Engineer: The target is a glycoside hydrolase family 92 protein from Candidatus Lokiarchaeota.

Target sequence: MRFGYSPPDSIARFTANGFILRDENKDIEIKYVDLVRVTIDTTDQGPWLPDCFWVLTHEGGREIIIENDDPCAVILLGALQKALPGFDNDAVIKAMASTDYNSFPAWDKGKSWKE

Starting minibinder: MKKEKFERFLEALRKYPDDKSSFIRAIIAYLVESGEDKGDREEAIYFLQKLSKVEDEKEFIFWRDAVLNYFEAKLQ

Predicted complex (target, then binder):
């Protein structure tokens, strides 16, 4: 579970293999095959502050953070469900019902080589 | 199972009628639980995108009422 959050990212568009992050200087391509983990983080900060975030961890450790009330969030949900084998829909449901500060793992690339 | 999920969804929508985040969360949970029910899925996505773009209380009330009217009418 991470403390606090980075400034949210913006998705410019989706592609067949991933999505493009909006950057002031250039577009940054994120491919689904390069994602390591998806979690949904919730806070208890009330209705006037962002309280639910999609956190996508990329190879190399970069975290891509999309607010749940971003118009792209529902499109992202559908894209992850299609592209990530074993994506955990129950984690999403639990996160949407959460009123606490919490983190809900929805997908992990399966790094179980030595566990 | 579909009717029970739908009633739970309506309860979630009504619980915090002044909270935009609560509406967005309820609709996303409904989309996940309902799967590929194409008619309701397209309308739910439409409403989510409208709710996400709301900028003031007047717009929120309009779209909140539209969401409630649509889904409550399907409870029969």
């Amino acid at each position: 579970m991470r403390f606090g959050y980075s400034p949210p990212d913006s998705i410019a568009r989706f592609t067949a293999n991933g999505f493009i992050l909006r950057d002031e200087n250039k577009d940054i391509e994120i491919k689904y095959v390069d994602l390591v983990r998806v979690t949904i983080d919730t806070t208890d900060q009330g209705p006037w502050l962002p309280d639910c975030f999609w956190v996508l961890t990329h190879e190399g450790g970069r975290e891509i953070i999309i607010e749940n009330d971003d118009p792209c969030a529902v499109i992202l949900l559908g894209a992850l469900q299609k592209a990530l084998p074993g994506f955990d829909n129950d984690a999403v449901i639990k996160a949407m019902a959460s009123t606490d500060y919490n983190s809900f793992p929805a997908w992990d690339k399966g790094k179980s080589w030595k566990e | 199972m579909k009717k029970e999920k739908f009633e739970r969804f309506l309860e979630a929508l009504r619980k915090y009628p002044d909270d935009k985040s609560s509406f967005i969360r309820a609709i996303i949970a409904y989309l996940v639980e309902s799967g590929e029910d194409k008619g309701d899925r397209e309308e739910a996505i439409y409403f989510l995108q409208k709710l996400s773009k709301v900028e003031d209380e007047k717009e929120f009330i309009f779209w909140r009422d539209a969401v409630l009217n649509y889904f409550e009418a399907k409870l029969q």

Analyst: All structures and binding effects here are computed predictions, not measurements.

Engineer: Round 1 makes I28N, A29S, L31R and V32L. Binder I28 and A29 rest against target M96, L31 grazes target V74, and V32 nestles among target L77, N89, V92 and I93. Does the association become less stable?

Analyst: Yes, it is predicted to be far less stable. No reliable pose emerges, so new contacts are unknown. Putting polar groups against a largely hydrophobic patch is a plausible cause.

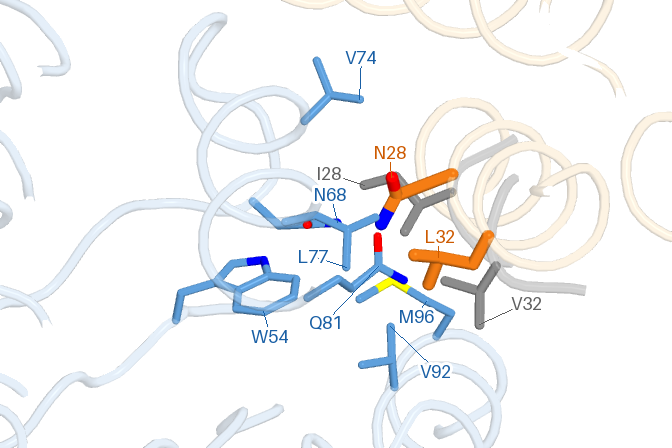
Binder V32L and I28N overlaid on the earlier pose near target L77, V92 and M96, with old side chains gray, new ones orange and target residues blue. The close-ups each come from a single predicted structure, whose polar contacts are dashed; the text follows the consensus of the predictions, so the two can differ.

Engineer: Round 2 makes I28S, R41Y and S52A. Binder I28 touches target M96, R41 brushes target G78 and Q81, and S52 meets target P71 and hydrogen-bonds to the D69 backbone. Is this favourable or unfavourable?

Analyst: Strongly unfavourable in the prediction, with no dependable pose. Serine may cover target M96 too poorly, though the replacements cannot be judged separately.

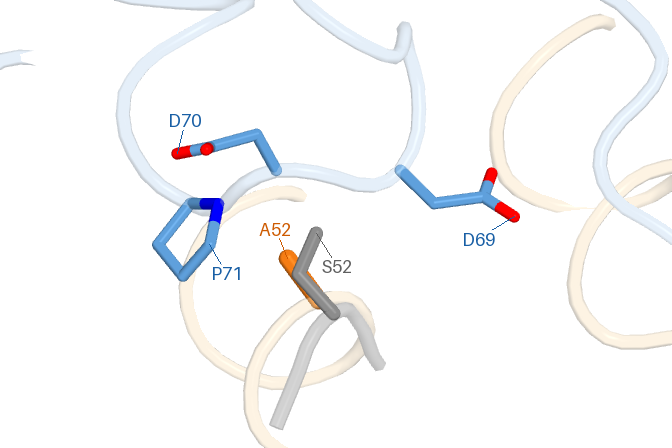
Binder S52A beside target D69, D70 and P71.

Engineer: Round 3 makes D19H, K20P, Q49I and S52G. Binder S52 holds target D69 and P71, while D19 skims target P47, K20 target D69, and Q49 target P71, V74 and I75. If I order this variant, should it bind better or worse?

Analyst: Better; predicted binding improves, and it becomes the running best. Binder H19 now lies against target P47, while P20, I49 and G52 make only glancing contacts. Removing a negative charge near an acidic target loop may help, and proline often suits the start of a helix.

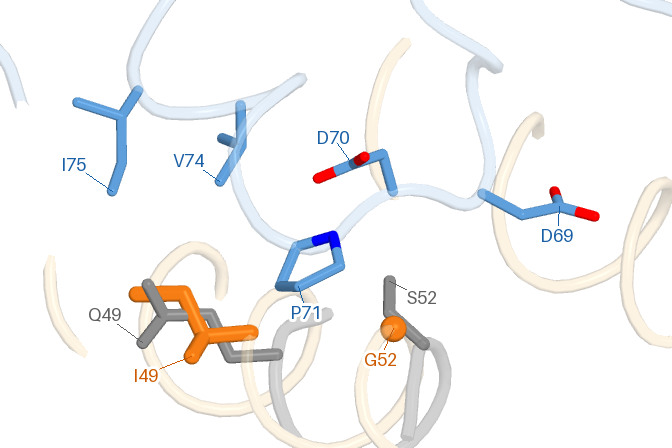
Binder S52G and Q49I near target D69, P71, V74 and I75.

Engineer: Round 4 makes H19M, P20F, A29R and I49A. Binder H19 and, faintly, P20 touch target P47; A29 meets target M96; I49 skims target P71, V74 and I75. Should we consider this a downgrade?

Analyst: Yes, a large predicted downgrade, with no trustworthy pose. Arginine may be too bulky where alanine sits against target M96, but the other replacements could also contribute.

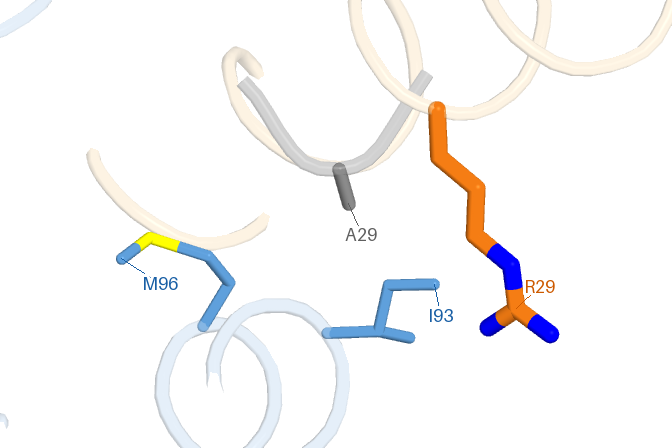
Binder A29R overlaid on the earlier pose beside target I93 and M96.

Engineer: Round 5 makes S21G and R25H in helix 2. Binder S21 hydrogen-bonds to target D51. Binder R25 forms a salt bridge with that aspartate, touches target C52 and M96, and bonds to the target backbone at D51, M96 and S98. My claim is that binding stays about equal. True or false?

Analyst: False; the variant is expected to bind far worse and cannot be placed confidently. Histidine is shorter than arginine and mostly neutral, and glycine has no hydroxyl, so both links to target D51 probably suffer.

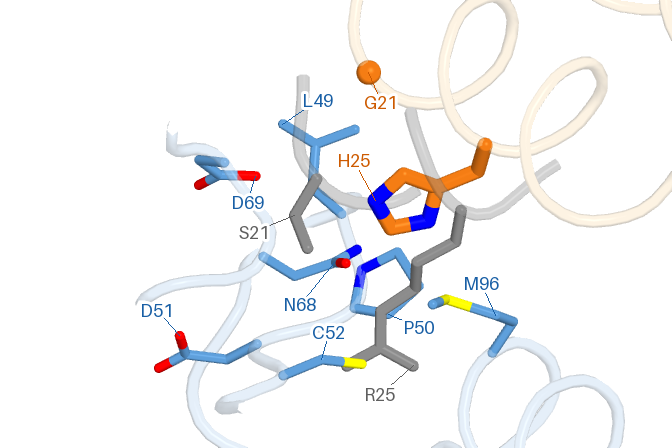
Binder R25H and S21G near target D51, C52 and M96.

Engineer: Round 6 makes D18A, P20L, R41S and I45R. Binder D18 has no steady contact, P20 grazes target P47, R41 grazes target Q81, and I45 leans on target V74. Is this better, worse or the same?

Analyst: Much worse, by prediction, and the pose is unresolved. One possible cost is pressing a long, charged arginine against hydrophobic target V74.

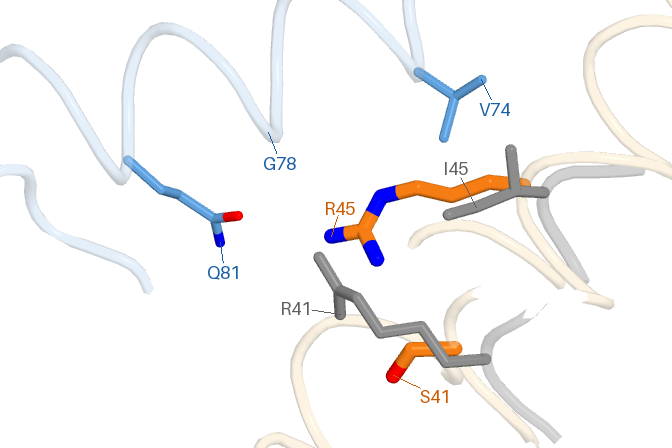
Binder I45R and R41S near target V74, G78 and Q81.

Engineer: Round 7 makes S22K and I28T. Binder S22 has no lasting partner, and I28 sits against target M96. Does this destabilise the association?

Analyst: No, the modelled association is more stable, and both replacements carry forward. Binder K22 forms a salt bridge with target D51, and T28 still meets target M96. Binder P20 gains target W48, while S21 switches its hydrogen bond from target D51 to D69. The added charge pair may explain the gain, with threonine preserving isoleucine's branched shape.

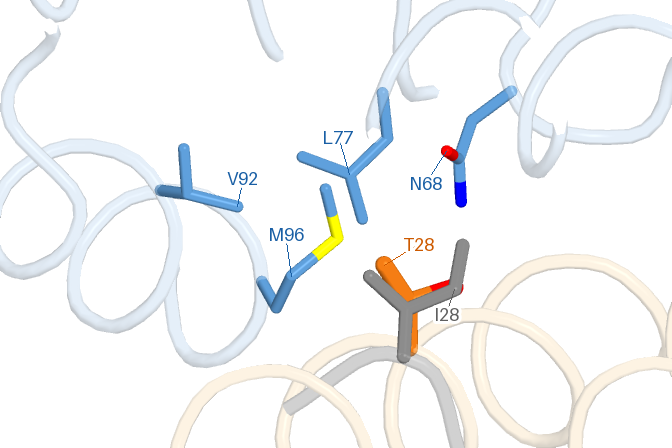
Binder I28T among target N68, L77, V92 and M96.

Engineer: Round 8 makes R25K, I45T and F60Y. Binder R25 pairs with target D51, touches target C52 and M96, and bonds to the target backbone at A95 and S98. Binder I45 meets target V74, and F60 has no steady contact. Favourable or unfavourable?

Analyst: Favourable, as computed, making this the running best. Binder K25 keeps those contacts except the bond to target A95, T45 still meets target V74, and Y60 reaches target W48, although V32 loses target L77. The new aromatic contact could be the benefit, but it is not isolated.

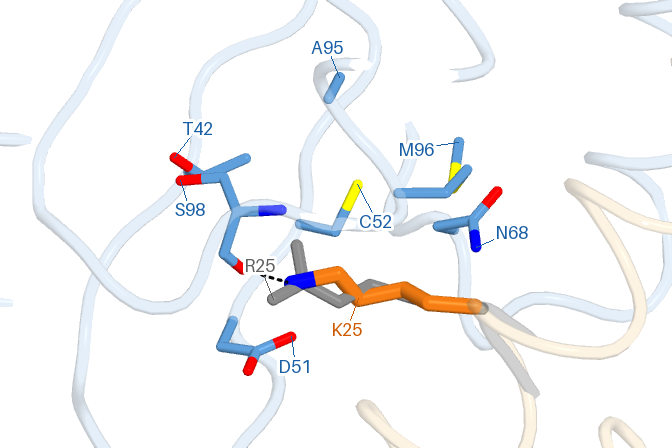
Binder R25K near target D51, C52, M96 and S98.

Engineer: Round 9 makes K53R alone, where the binder's helix 3 lysine lies against target P71. Would I be ordering a better or a worse binder?

Analyst: Worse; predicted binding drops, so lysine stays. Binder R53 still touches target P71, while P20 gains target P47 and V32 regains target L77. These contacts do not explain the drop.

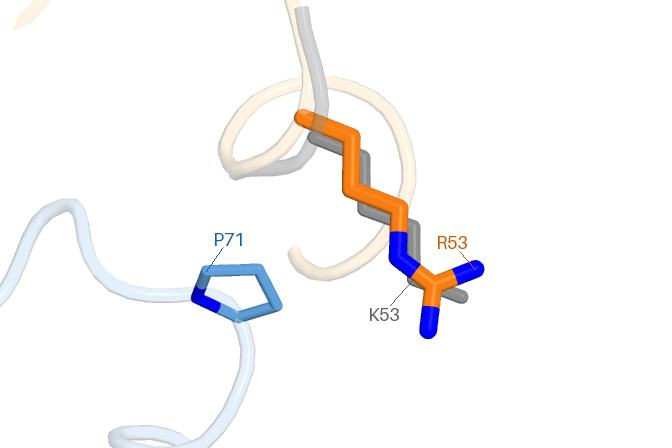
Binder K53R beside target P71.

Engineer: Round 10 makes S21V, A29S, K53H and E57M. Binder S21 touches target P50 and hydrogen-bonds to target D69 and the D51 backbone. Binder A29, K53 and E57 meet target M96, P71 and W48, respectively. Does this count as a downgrade?

Analyst: Yes, a steep one is predicted, without a reliable pose. Valine cannot supply serine's side-chain hydrogen bonds, which may matter in this polar site. A29S also appears in an earlier losing variant, again in company.

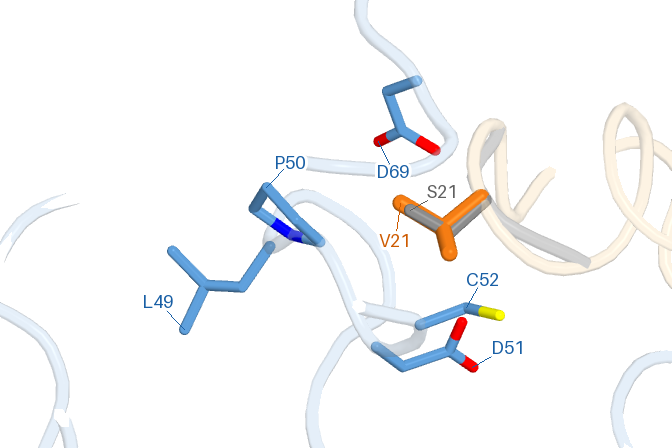
Binder S21V overlaid on the earlier pose near target P50, D51 and D69.

Engineer: Round 11 makes S21Q and L31M. Binder S21 engages target P50, D51 and D69, and L31 brushes target V74 and L77. I claim the variant and the running best bind about equally. True or false?

Analyst: True, according to the prediction, so the running best stands. Binder Q21 hydrogen-bonds to target D69 and the P47 and W48 backbones, and M31 settles against target V74. Binder K22, however, loses its salt bridge to target D51. The gains and losses may cancel.

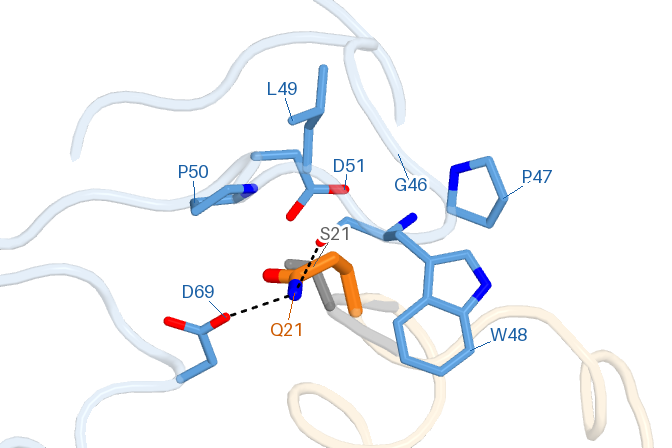
Binder S21Q near target P47, W48, D51 and D69.

Engineer: Round 12 makes H19D and V32T. Binder H19 lies against target G46 and P47 and bonds to the target backbone at Q45 and P47. Binder V32 touches target N89, V92 and I93. Better, worse or the same?

Analyst: Far worse in the prediction, and the pose shifts. Binder D19 still touches target P47 but loses the hydrogen bonds and sits near the like charge of target D51. Binder T32 keeps its neighbours while bringing a hydroxyl to a mostly greasy site. Repulsion and polar burial could both contribute.

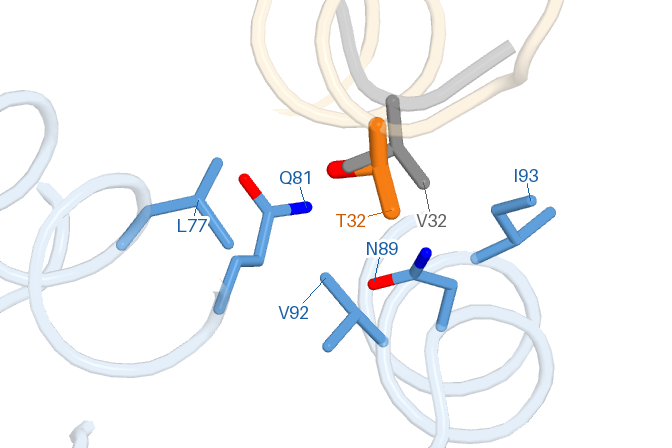
Binder V32T among target L77, N89, V92 and I93.

Engineer: Round 13 makes H19W, T28L and G52R. Binder H19 holds the target loop from Q45 to P47, T28 touches target M96 and hydrogen-bonds to target N68, and G52 skims target D69 and P71. Is the association less stable?

Analyst: Yes, its computed stability falls sharply, and no pose is dependable. Each replacement adds bulk, so crowding is plausible, and leucine lacks a hydroxyl to offer target N68.

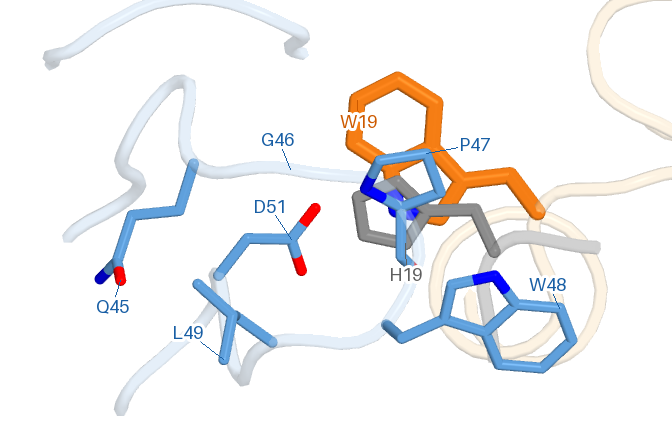
Binder H19W near target Q45, G46, P47 and D51.

Engineer: Round 14 makes L31K and E57K. Binder L31 grazes target V74 and L77, and E57, in helix 4, rests on target W48. Is the pair favourable or unfavourable?

Analyst: Favourable for predicted binding, and both are kept. Binder K31 makes fuller contact with target V74, and K57 stays on target W48. Lysine's hydrocarbon stem can cover such surfaces, and added positive charge may suit this acidic target.

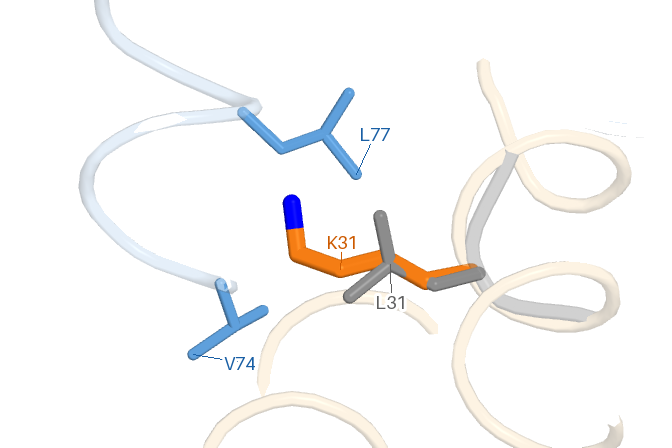
Binder L31K beside target V74 and L77.

Engineer: Round 15 makes I24V and K25R. Binder I24 presses on target D69, while K25 pairs with target D51, touches target C52 and M96, and bonds to the target S98 backbone. Before I order it, does it bind better or worse?

Analyst: Worse; binding is expected to drop, so neither is kept. Binder R25 adds backbone bonds to target A95 and M96, but V24 only skims target N68 and D69. Binder Y16 loses target T99, and H19 loses target G46 and D51. Looser packing may outweigh the extra bonds.

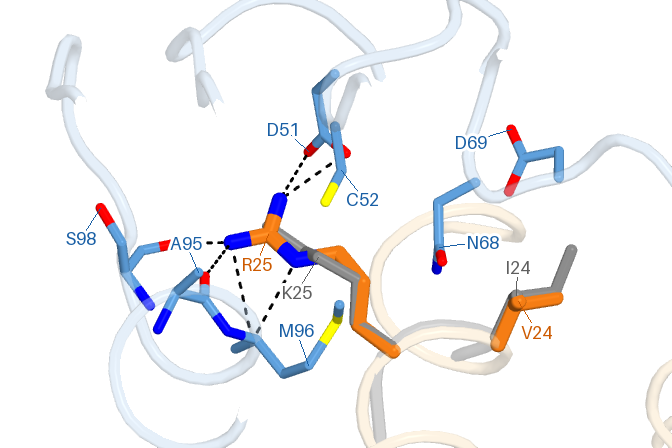
Binder K25R and I24V near target D51, D69, M96 and S98.

Engineer: Round 16 makes G35M, at a binder loop position with no steady target contact. Should it be considered a downgrade?

Analyst: No, it is a predicted upgrade and becomes the running best. Binder M35 has no steady target contact either, so the contacts leave this gain unexplained.

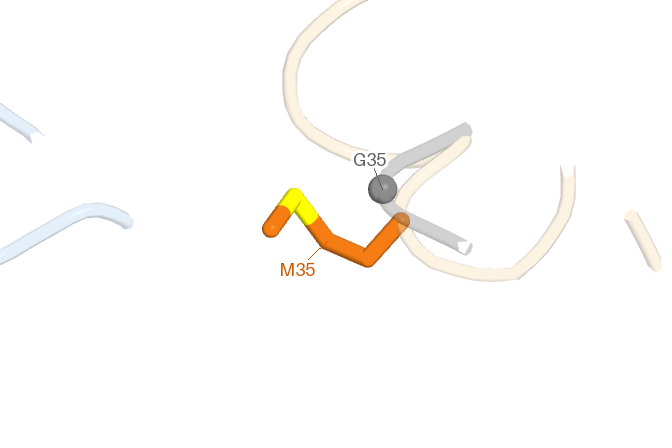
Binder G35M, with no target residue close enough to draw.

Engineer: Which design is best overall?

Analyst: The round 16 design, predicted to bind far better than the start, with a confidently modelled interface. It carries D19H, K20P, S22K, R25K, I28T, L31K, G35M, I45T, Q49I, S52G, E57K and F60Y.

Final sequence: MKKEKFERFLEALRKYPDHPSKFIKAITAYKVESMEDKGDREEATYFLIKLGKVEDKKEYIFWRDAVLNYFEAKLQ

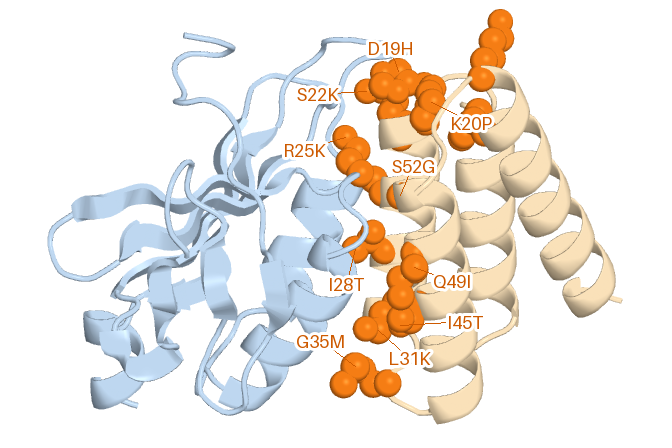
The final complex, with the target pale blue, the binder pale orange and side chains that differ from the start as orange spheres.

Engineer: What does this target want from a binder?

Analyst: The predictions favour an interface built around binder helix 2. Near its start, they favour lysines at 22 and 25 for target D51, a hydrogen-bonding serine or glutamine at 21, and histidine at 19 for the target's P47 loop. Further along, they favour isoleucine at 24 against target D69, compact T28 and A29 against target M96, and hydrophobic V32 against target V92 and I93. Around that core, binder K31, T45 and L48 cover target V74, binder K53 meets target P71, and binder P20, K57 and Y60 gather on target W48.

They disfavour arginine at binder position 53. They also argue against an acid at 19, histidine at 25, a polar residue at 32, and arginine at 29, 45 or 52, though those lessons come from combined replacements and remain inferences.